# Designing a minibinder against a DrrA-like domain

How can a small protein cover a surface where oily side chains lie among charged ones and polar backbone groups? Burying the oily parts is favorable, but any polar group stripped of water needs a new partner. That is the problem posed by this actinomycete target, the daunorubicin resistance ATP-binding protein DrrA1-3-like C-terminal domain-containing protein, whose sequence here may cover only one domain.

All structures are models, and all effects on binding are computed from them rather than measured.

Target sequence: MLFLDEPTTGLDPRSRLGMWDVISELVAAGSTLLLTTQYLEEADHLASRIAVIDHGKVIALGTSDDLKNQVGGERLELTVSTPADIDSARSALSSLASGEISVDEPARRLTVPVTGGASALMESLRRLDAEAVKVLDVGLRRPSLDDVFLTLTGHAAEEEKAS

Starting binder sequence: GSYYAFIFFDNGKGRVPPPRAGITEEEYYRGLASASAMLLAEIEDDEEAEEDAEEFAEYFREIDEELEEEFVELFRELRQ

Co-folded model of the target and the binder:
């Protein structure tokens, strides 16, 4: 049995993949591993079961699919052409969102939790066009572990602020 | 069979927080002990679950004897 505390932190991408192979081989050989990570891709790739911890408490437990199903819905991802358009895009799409809009500023990417599939996508494009916001890329996807993390910890953060 | 467990740790500061930032070492290890007990308790094979739990108990004992006791109590409660 091995206890790994953030085993790939600080590794370049090639070294991380190599570590993932070593970890997978140990599990295949019959080892039980418990690892901690802040790289959600690592958890999604390696883990058979996941525990989400926030402020020292377990707030969710299950397989990757179990957790993704718990948050549910769809995620509308858009990339805008300029950083200056991020705030306008966020405001224009706020009423379409079924939850908090997240922004990756360096990538100029917004992630909008939505329901309604293709209708939500079409409406988002209509609103952004009306605001003269140029969209470089748009798509719908199922929830990721990133979305699970933001949903679970975002709700906790909102409750903390409200107190 | 092999059982592979995975734990996310978050200090409540955001999407990719620094490890252990904004929490005490005690809060970190208590969260880890709780998560470990819950994950190990889901192992179907009783012998495998008990063997892994003994190794984890030894690990937590080296940190704090009270932490080991809390881990063992939770693991036993969940296995019932």

The 80-residue starting binder has no reliably modelled placement on the target. Each round alters the running best, and every change is to the binder.

## Round 1

What happens with Ser2→Lys, in the binder's first strand?

Prediction: It is expected to boost binding and becomes the running best. The binder now settles into a defined position, with Lys2 hydrogen-bonding to the backbone of target Val27 and resting against Val27, Ala28 and Gly30. Lysine's long, amine-tipped chain plausibly offers reach that serine lacks.

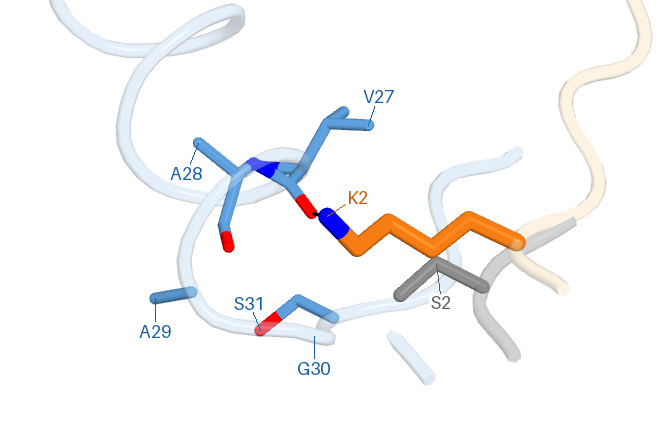
Ser2→Lys beside target Val27, Ala28 and Gly30, with the old side chain gray, the new one orange and target residues blue. These views use one predicted model apiece and draw its polar contacts as dashes; the text counts only contacts that most of the models share.

## Round 2

How does the loop change Pro18→Gly fare?

Prediction: Computed binding holds steady, and the running best stays. Proline only grazes target Gln38, and glycine makes no lasting contact. With gains and losses scattered elsewhere, the rigid ring seems to contribute little.

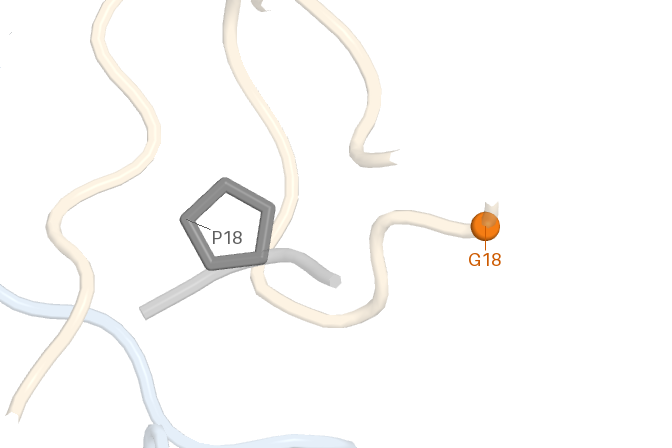
Pro18→Gly, with the old binder overlaid on the new pose and no target residue near enough to draw.

## Round 3

What does Phe56→Asn do in the second helix?

Prediction: It is predicted to diminish binding sharply and is discarded. Phenylalanine lies against target Met1, Phe3 and Leu34, whereas the asparagine variant has no dependable placement. A small polar amide is probably a poor cover for this oily patch.

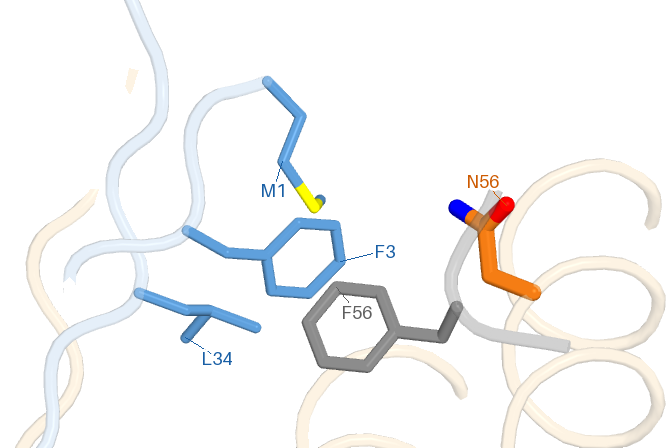
Phe56→Asn, overlaid on the earlier pose, near target Met1, Phe3 and Leu34.

## Round 4

What about Phe6→Ile in the first strand, with Pro19→Phe in a loop?

Prediction: The pair leaves expected binding much the same and is not kept. Phe6 touches target Leu35, Thr37, Ala43 and Ala47. Ile6 instead meets Ile53 and forms backbone hydrogen bonds with Leu35 and Thr37, perhaps an even trade. Neither residue at position 19 engages the target.

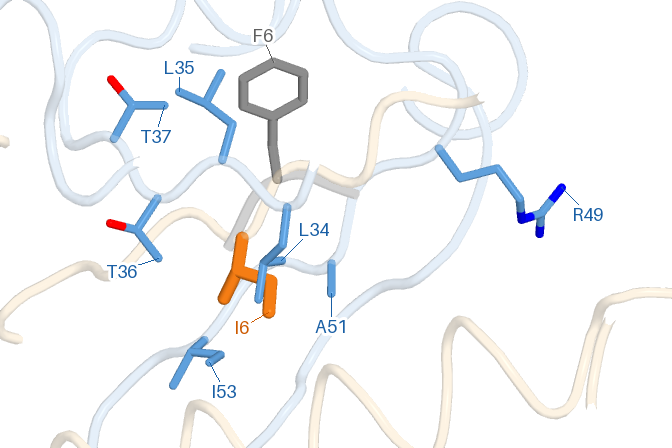
Phe6→Ile among target Leu35, Thr37 and Ile53.

## Round 5

How does Phe56→Trp compare?

Prediction: Modelled binding is essentially unchanged, so phenylalanine stays. Tryptophan covers the same target residues, Met1, Phe3 and Leu34. The patch apparently accepts a larger, mostly nonpolar ring without rewarding it.

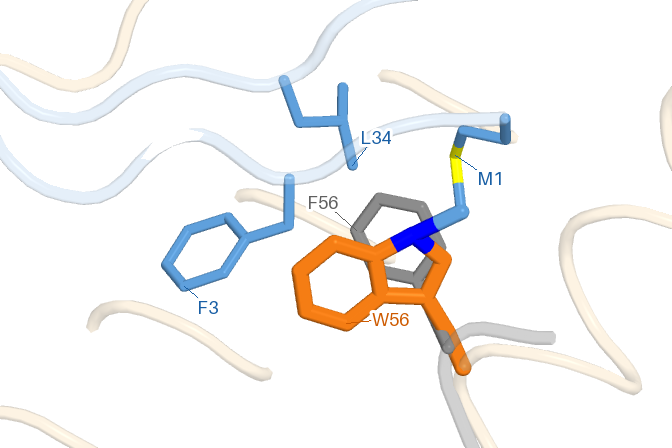
Phe56→Trp against target Met1, Phe3 and Leu34.

## Round 6

What follows from Lys13→Thr in a loop, plus Tyr28→Ile and Ala35→Met in the first helix?

Prediction: Together they are expected to diminish binding greatly and are dropped. No trustworthy pose remains. Lys13 has no regular target partner, but Tyr28 hydrogen-bonds to target Asp5 and Thr36, which isoleucine's side chain cannot do. Methionine may also crowd target Ile53, where Ala35 fits. The effects cannot be separated.

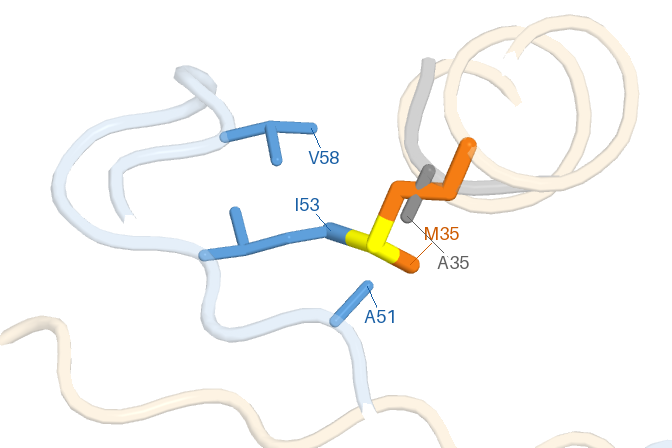
Ala35→Met near target Ala51, Ile53 and Val58.

## Round 7

What is the effect of Phe56→Val?

Prediction: Binding is computed to stay about level, and the change is not adopted. Valine touches target Met1 but no longer Phe3 or Leu34, and binder Arg20 loses its salt bridge to target Glu6. Set beside asparagine, this suggests that nonpolar character matters more here than size.

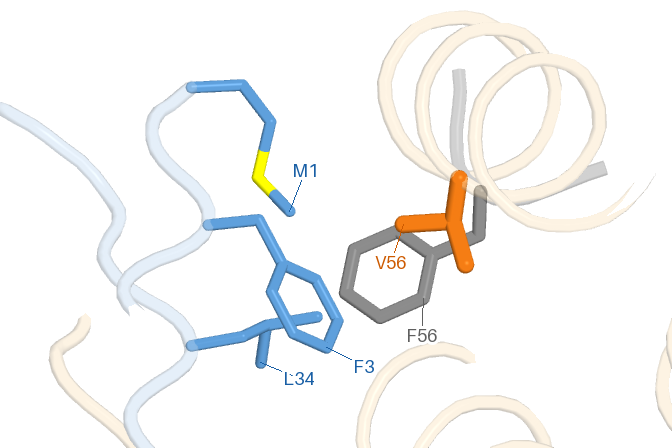
Phe56→Val near target Met1, Phe3 and Leu34.

## Round 8

What comes of the loop change Ile23→Val?

Prediction: The change is predicted to boost binding and joins the running best. Neither side chain has a steady target contact. Elsewhere, binder Ala5 and Phe8 gain backbone hydrogen bonds to target Leu33 and Ala51 respectively, and binder Phe9 meets target Ile53. The effect seems indirect, and the contacts do not reveal its cause.

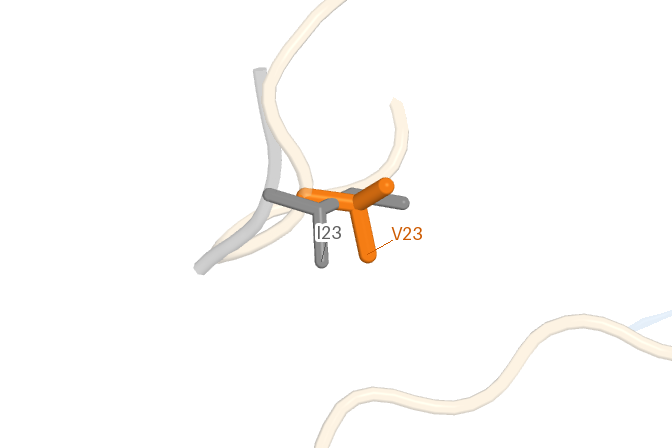
Ile23→Val, with no target residue close enough to show.

## Round 9

How do Phe6→Asp in the first strand and Glu42→Asp in the first helix fare?

Prediction: A steep fall in binding is expected, so both are rejected. The model can no longer place the binder with confidence. Phe6 nestles among target residues including Leu35, Ala43, Ala47 and Ile50, where burying a charge is likely costly. Shortening Glu42 may also strain its salt bridge to target Arg49. Either change could be responsible.

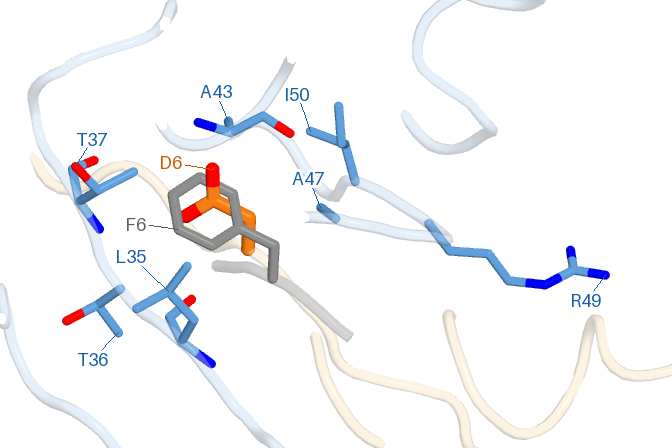
Phe6→Asp among target Leu35, Ala43, Ala47 and Ile50.

## Round 10

What about Tyr3→Phe in the first strand, with Asn11→Gln and Arg20→Lys in loops?

Prediction: This set is predicted to diminish binding and is left behind. The binder shifts, taking position 3 from resting on target Arg49 to a pocket lined by Ile23, Val27, Leu33, Leu35, Leu46 and Ala47. Position 11 stays uninvolved, while Lys20 loses arginine's salt bridges to target Asp5 and Glu6. That loss may outweigh the new packing.

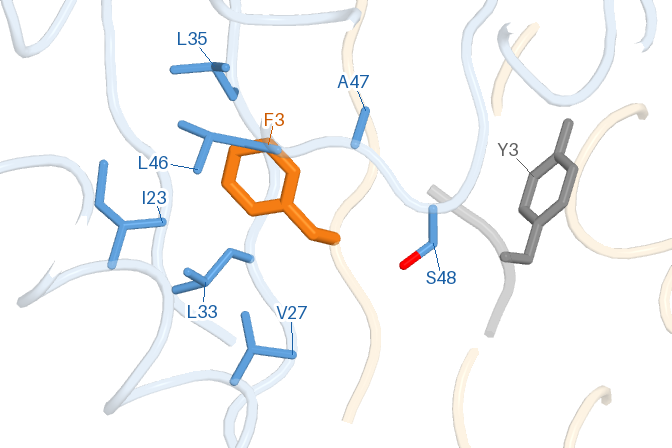
Tyr3→Phe near target Val27, Leu35 and Leu46, with the old binder overlaid on the new pose.

## Round 11

What do Phe8→Leu in the first strand, Gly12→Val in a loop and Tyr28→Lys in the first helix do?

Prediction: They are expected to diminish binding, and the running best stands. The pose moves, and Leu8 touches only target Ile53, giving up Phe8's packing on Thr37, Gln38, Leu40 and Phe149 and its backbone bonds to Ala51 and Ile53. Val12 reaches target Phe149, and Lys28 replaces a hydrogen bond to target Asp5 with a salt bridge. These gains apparently fail to compensate.

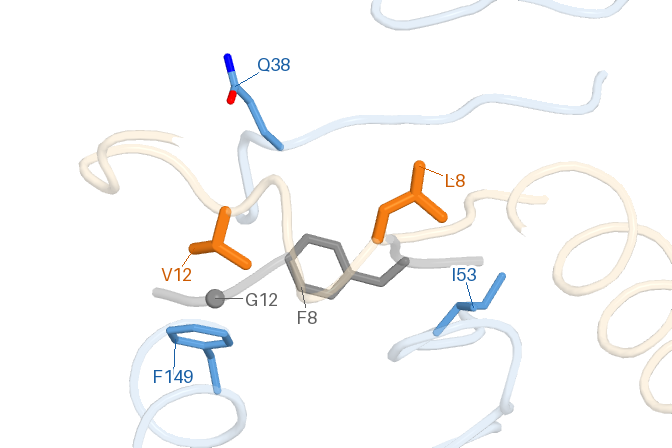
Phe8→Leu and Gly12→Val near target Gln38, Ile53 and Phe149, with the old binder overlaid on the new pose.

## Round 12

What happens with Tyr3→Val in the first strand, Leu39→Phe in the first helix and Tyr59→Phe in the second?

Prediction: The three are computed to boost binding, and all enter the running best. As the binder shifts, Val3 leaves tyrosine's perch on target Arg49 to sit against Val27, Leu35, Leu46 and Ala47, bonding through its backbone to Ser48 and Arg49. Phe39 adds target Ile50 and Ala51 to leucine's partners, Arg49 and Leu61. Phe59 spreads from target Phe3 onto Met1 and Leu34. Broader nonpolar coverage is a plausible reason, though no single change can take the credit.

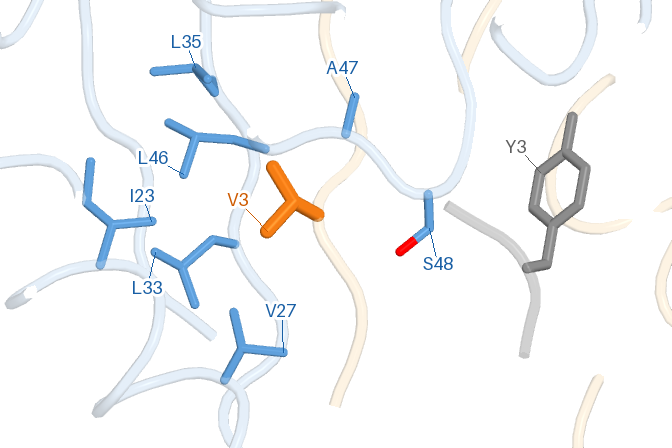
Tyr3→Val near target Val27, Leu35, Leu46 and Ala47, with the old binder overlaid on the new pose.

## Round 13

What does Phe56→Tyr do?

Prediction: It is expected to diminish binding severely, so phenylalanine remains. Tyrosine keeps target Met1 and Leu34 but loses Thr32, and binder Val3 parts from target Val27. The contacts hardly explain so large a drop, although the added hydroxyl may be unwelcome on this oily patch.

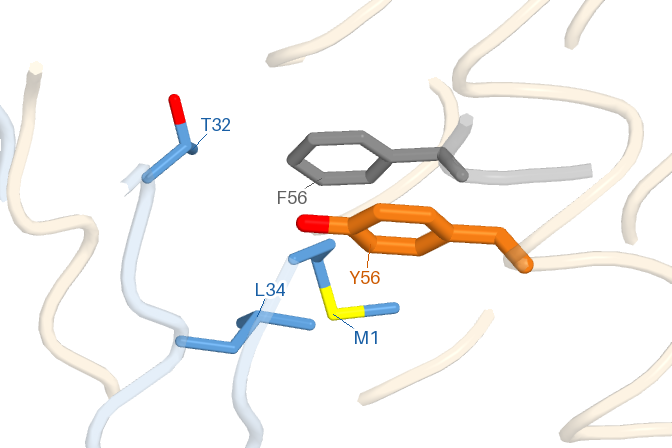
Phe56→Tyr beside target Met1, Thr32 and Leu34.

## Round 14

How do Val3→Leu in the first strand, Gly14→Asn in a loop and Phe59→Gln in the second helix fare?

Prediction: Modelled binding diminishes greatly, and none is kept. Leu3 retains valine's contacts and adds target Leu33, while position 14 remains uninvolved. Gln59 loses phenylalanine's hold on target Met1, Phe3 and Leu34. That makes it the likeliest cause, though it is not tested alone.

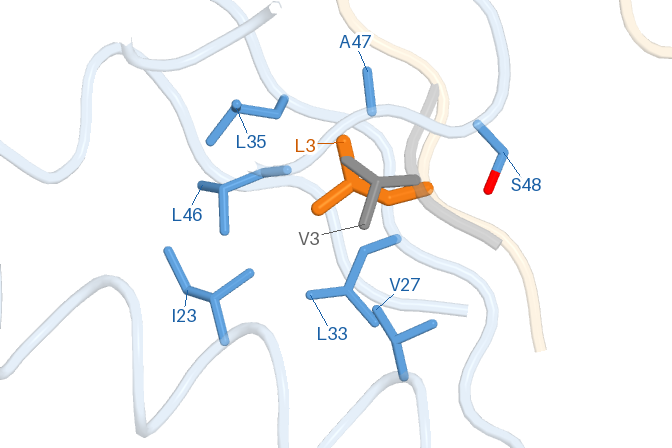
Val3→Leu among target Val27, Leu33, Leu35 and Leu46.

## Round 15

What about Gly31→Pro and Met38→Val in the first helix, with Phe56→His in the second?

Prediction: The combination is predicted to diminish binding markedly and is set aside. Pro31 presses on target Ile53 and Gly56, which glycine only brushes, but proline can distort a helix. Val38 keeps target Leu61 and loses Val58. The more polar His56 merely skims target Met1, Thr32 and Leu34, on which phenylalanine packs. All three changes could contribute.

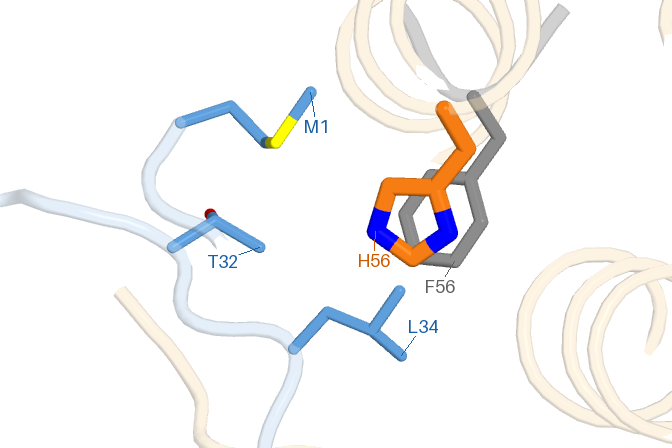
Phe56→His near target Met1, Thr32 and Leu34.

## Round 16

What is the effect of Val16→Asn, in a loop?

Prediction: Expected binding diminishes sharply, so valine stays. Valine lightly touches target Gln38, and asparagine just as lightly touches Tyr39. Elsewhere, binder Lys2 and Glu55 lose hydrogen bonds to target Ser31 and Met1 respectively. The local contacts do not account for the size of the effect.

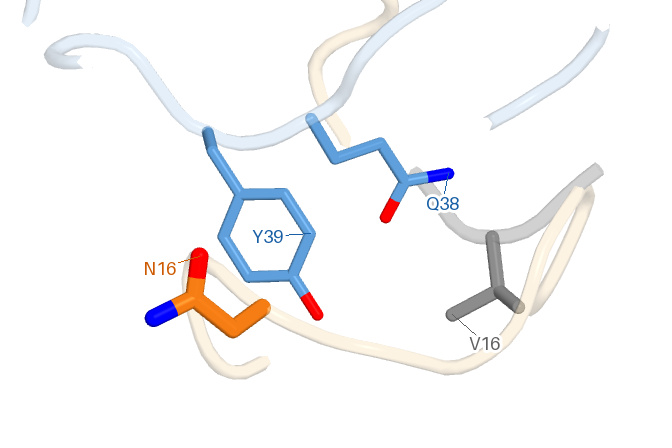
Val16→Asn near target Gln38 and Tyr39, with the old binder overlaid on the new pose.

## Round 17

How does Phe39→Ile compare, in the first helix?

Prediction: It makes little difference to computed binding and is not carried forward. Isoleucine meets the same target residues, Arg49, Ile50, Ala51 and Leu61, suggesting that this hydrophobic contact does not require a ring.

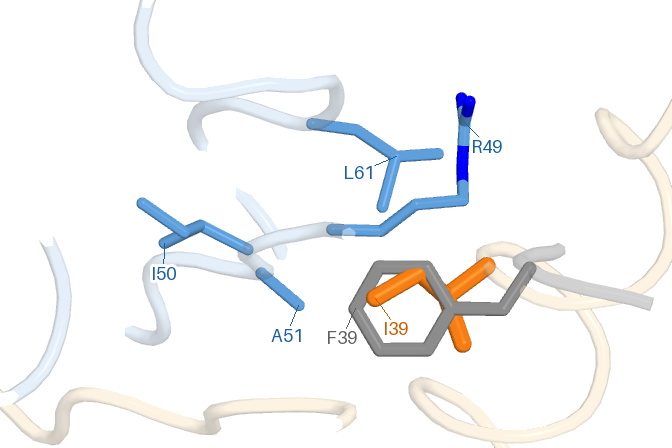
Phe39→Ile against target Arg49, Ile50, Ala51 and Leu61.

## Round 18

What follows from Phe9→Thr, just past the first strand, and Leu32→Ile in the first helix?

Prediction: The pair is expected to boost binding and becomes the running best. Thr9 keeps the backbone bond to target Ile53 and adds hydrogen bonds to that residue's backbone and to Asp54. It retains packing on Asp54 and Thr153 while exchanging His155 for Phe149. Ile32 touches target Phe3, as leucine does. Threonine's hydroxyl plausibly suits this polar edge, but the two changes are not separated.

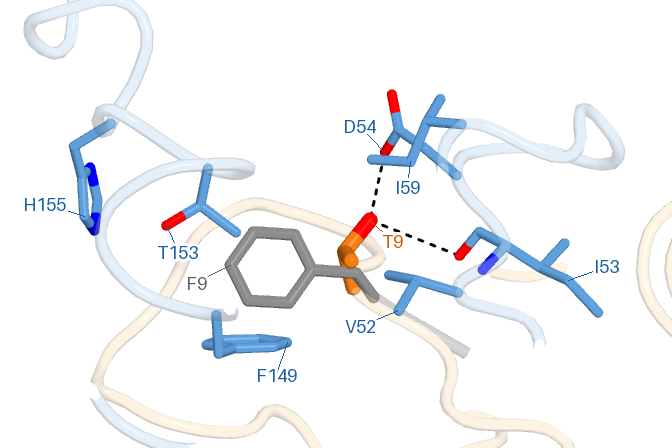
Phe9→Thr near target Ile53, Asp54, Phe149 and Thr153.

## What does this target want from a binder?

The best design overall comes from round 18 and carries Ser2→Lys, Tyr3→Val, Phe9→Thr, Ile23→Val, Leu32→Ile, Leu39→Phe and Tyr59→Phe. It is predicted to bind far better than the start, with a confidently modelled interface.

Final binder sequence: GKVYAFIFTDNGKGRVPPPRAGVTEEEYYRGIASASAMFLAEIEDDEEAEEDAEEFAEFFREIDEELEEEFVELFRELRQ

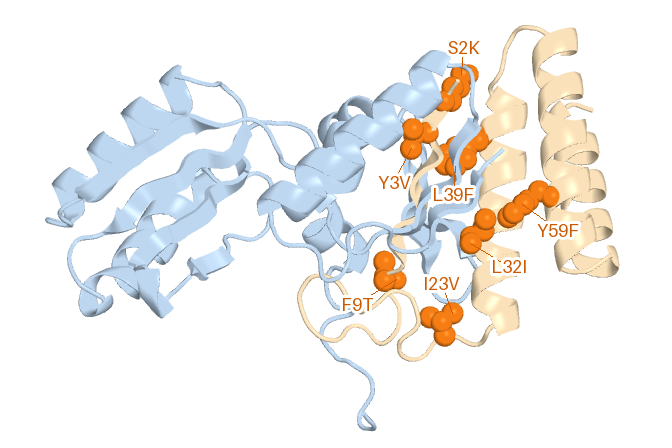
The final complex, with the target pale blue, the binder pale orange and side chains that differ from the start as orange spheres.

The predictions favor a binder whose residues 2 to 9 run between two target strands, pairing through the backbone with Ser31 to Thr37 on one side and Ser48 to Ile53 on the other. Lysine suits position 2. The hydrophobic Val3, Phe6, Ile7 and Phe8 supply packing, and Thr9 offers hydrogen bonds at the end.

On the binder's helices, the models favor nonpolar side chains at 56 and 59 over the target patch of Met1, Phe3 and Leu34. They also favor a sizeable hydrophobic residue at 39, near target Ala51 and Leu61. Around this core, the best design pairs binder Arg20 and Tyr28 with target Asp5, binder Glu42 with target Arg49, and binder Arg15 with target Asp146, though none of these links is tested alone.

The clearest thing to avoid is asparagine or tyrosine at binder position 56. Combined changes also caution against histidine there, glutamine at 59 and a charge at 6. Loops deserve care as well, since positions 16 and 23 alter predicted binding despite little or no contact with the target.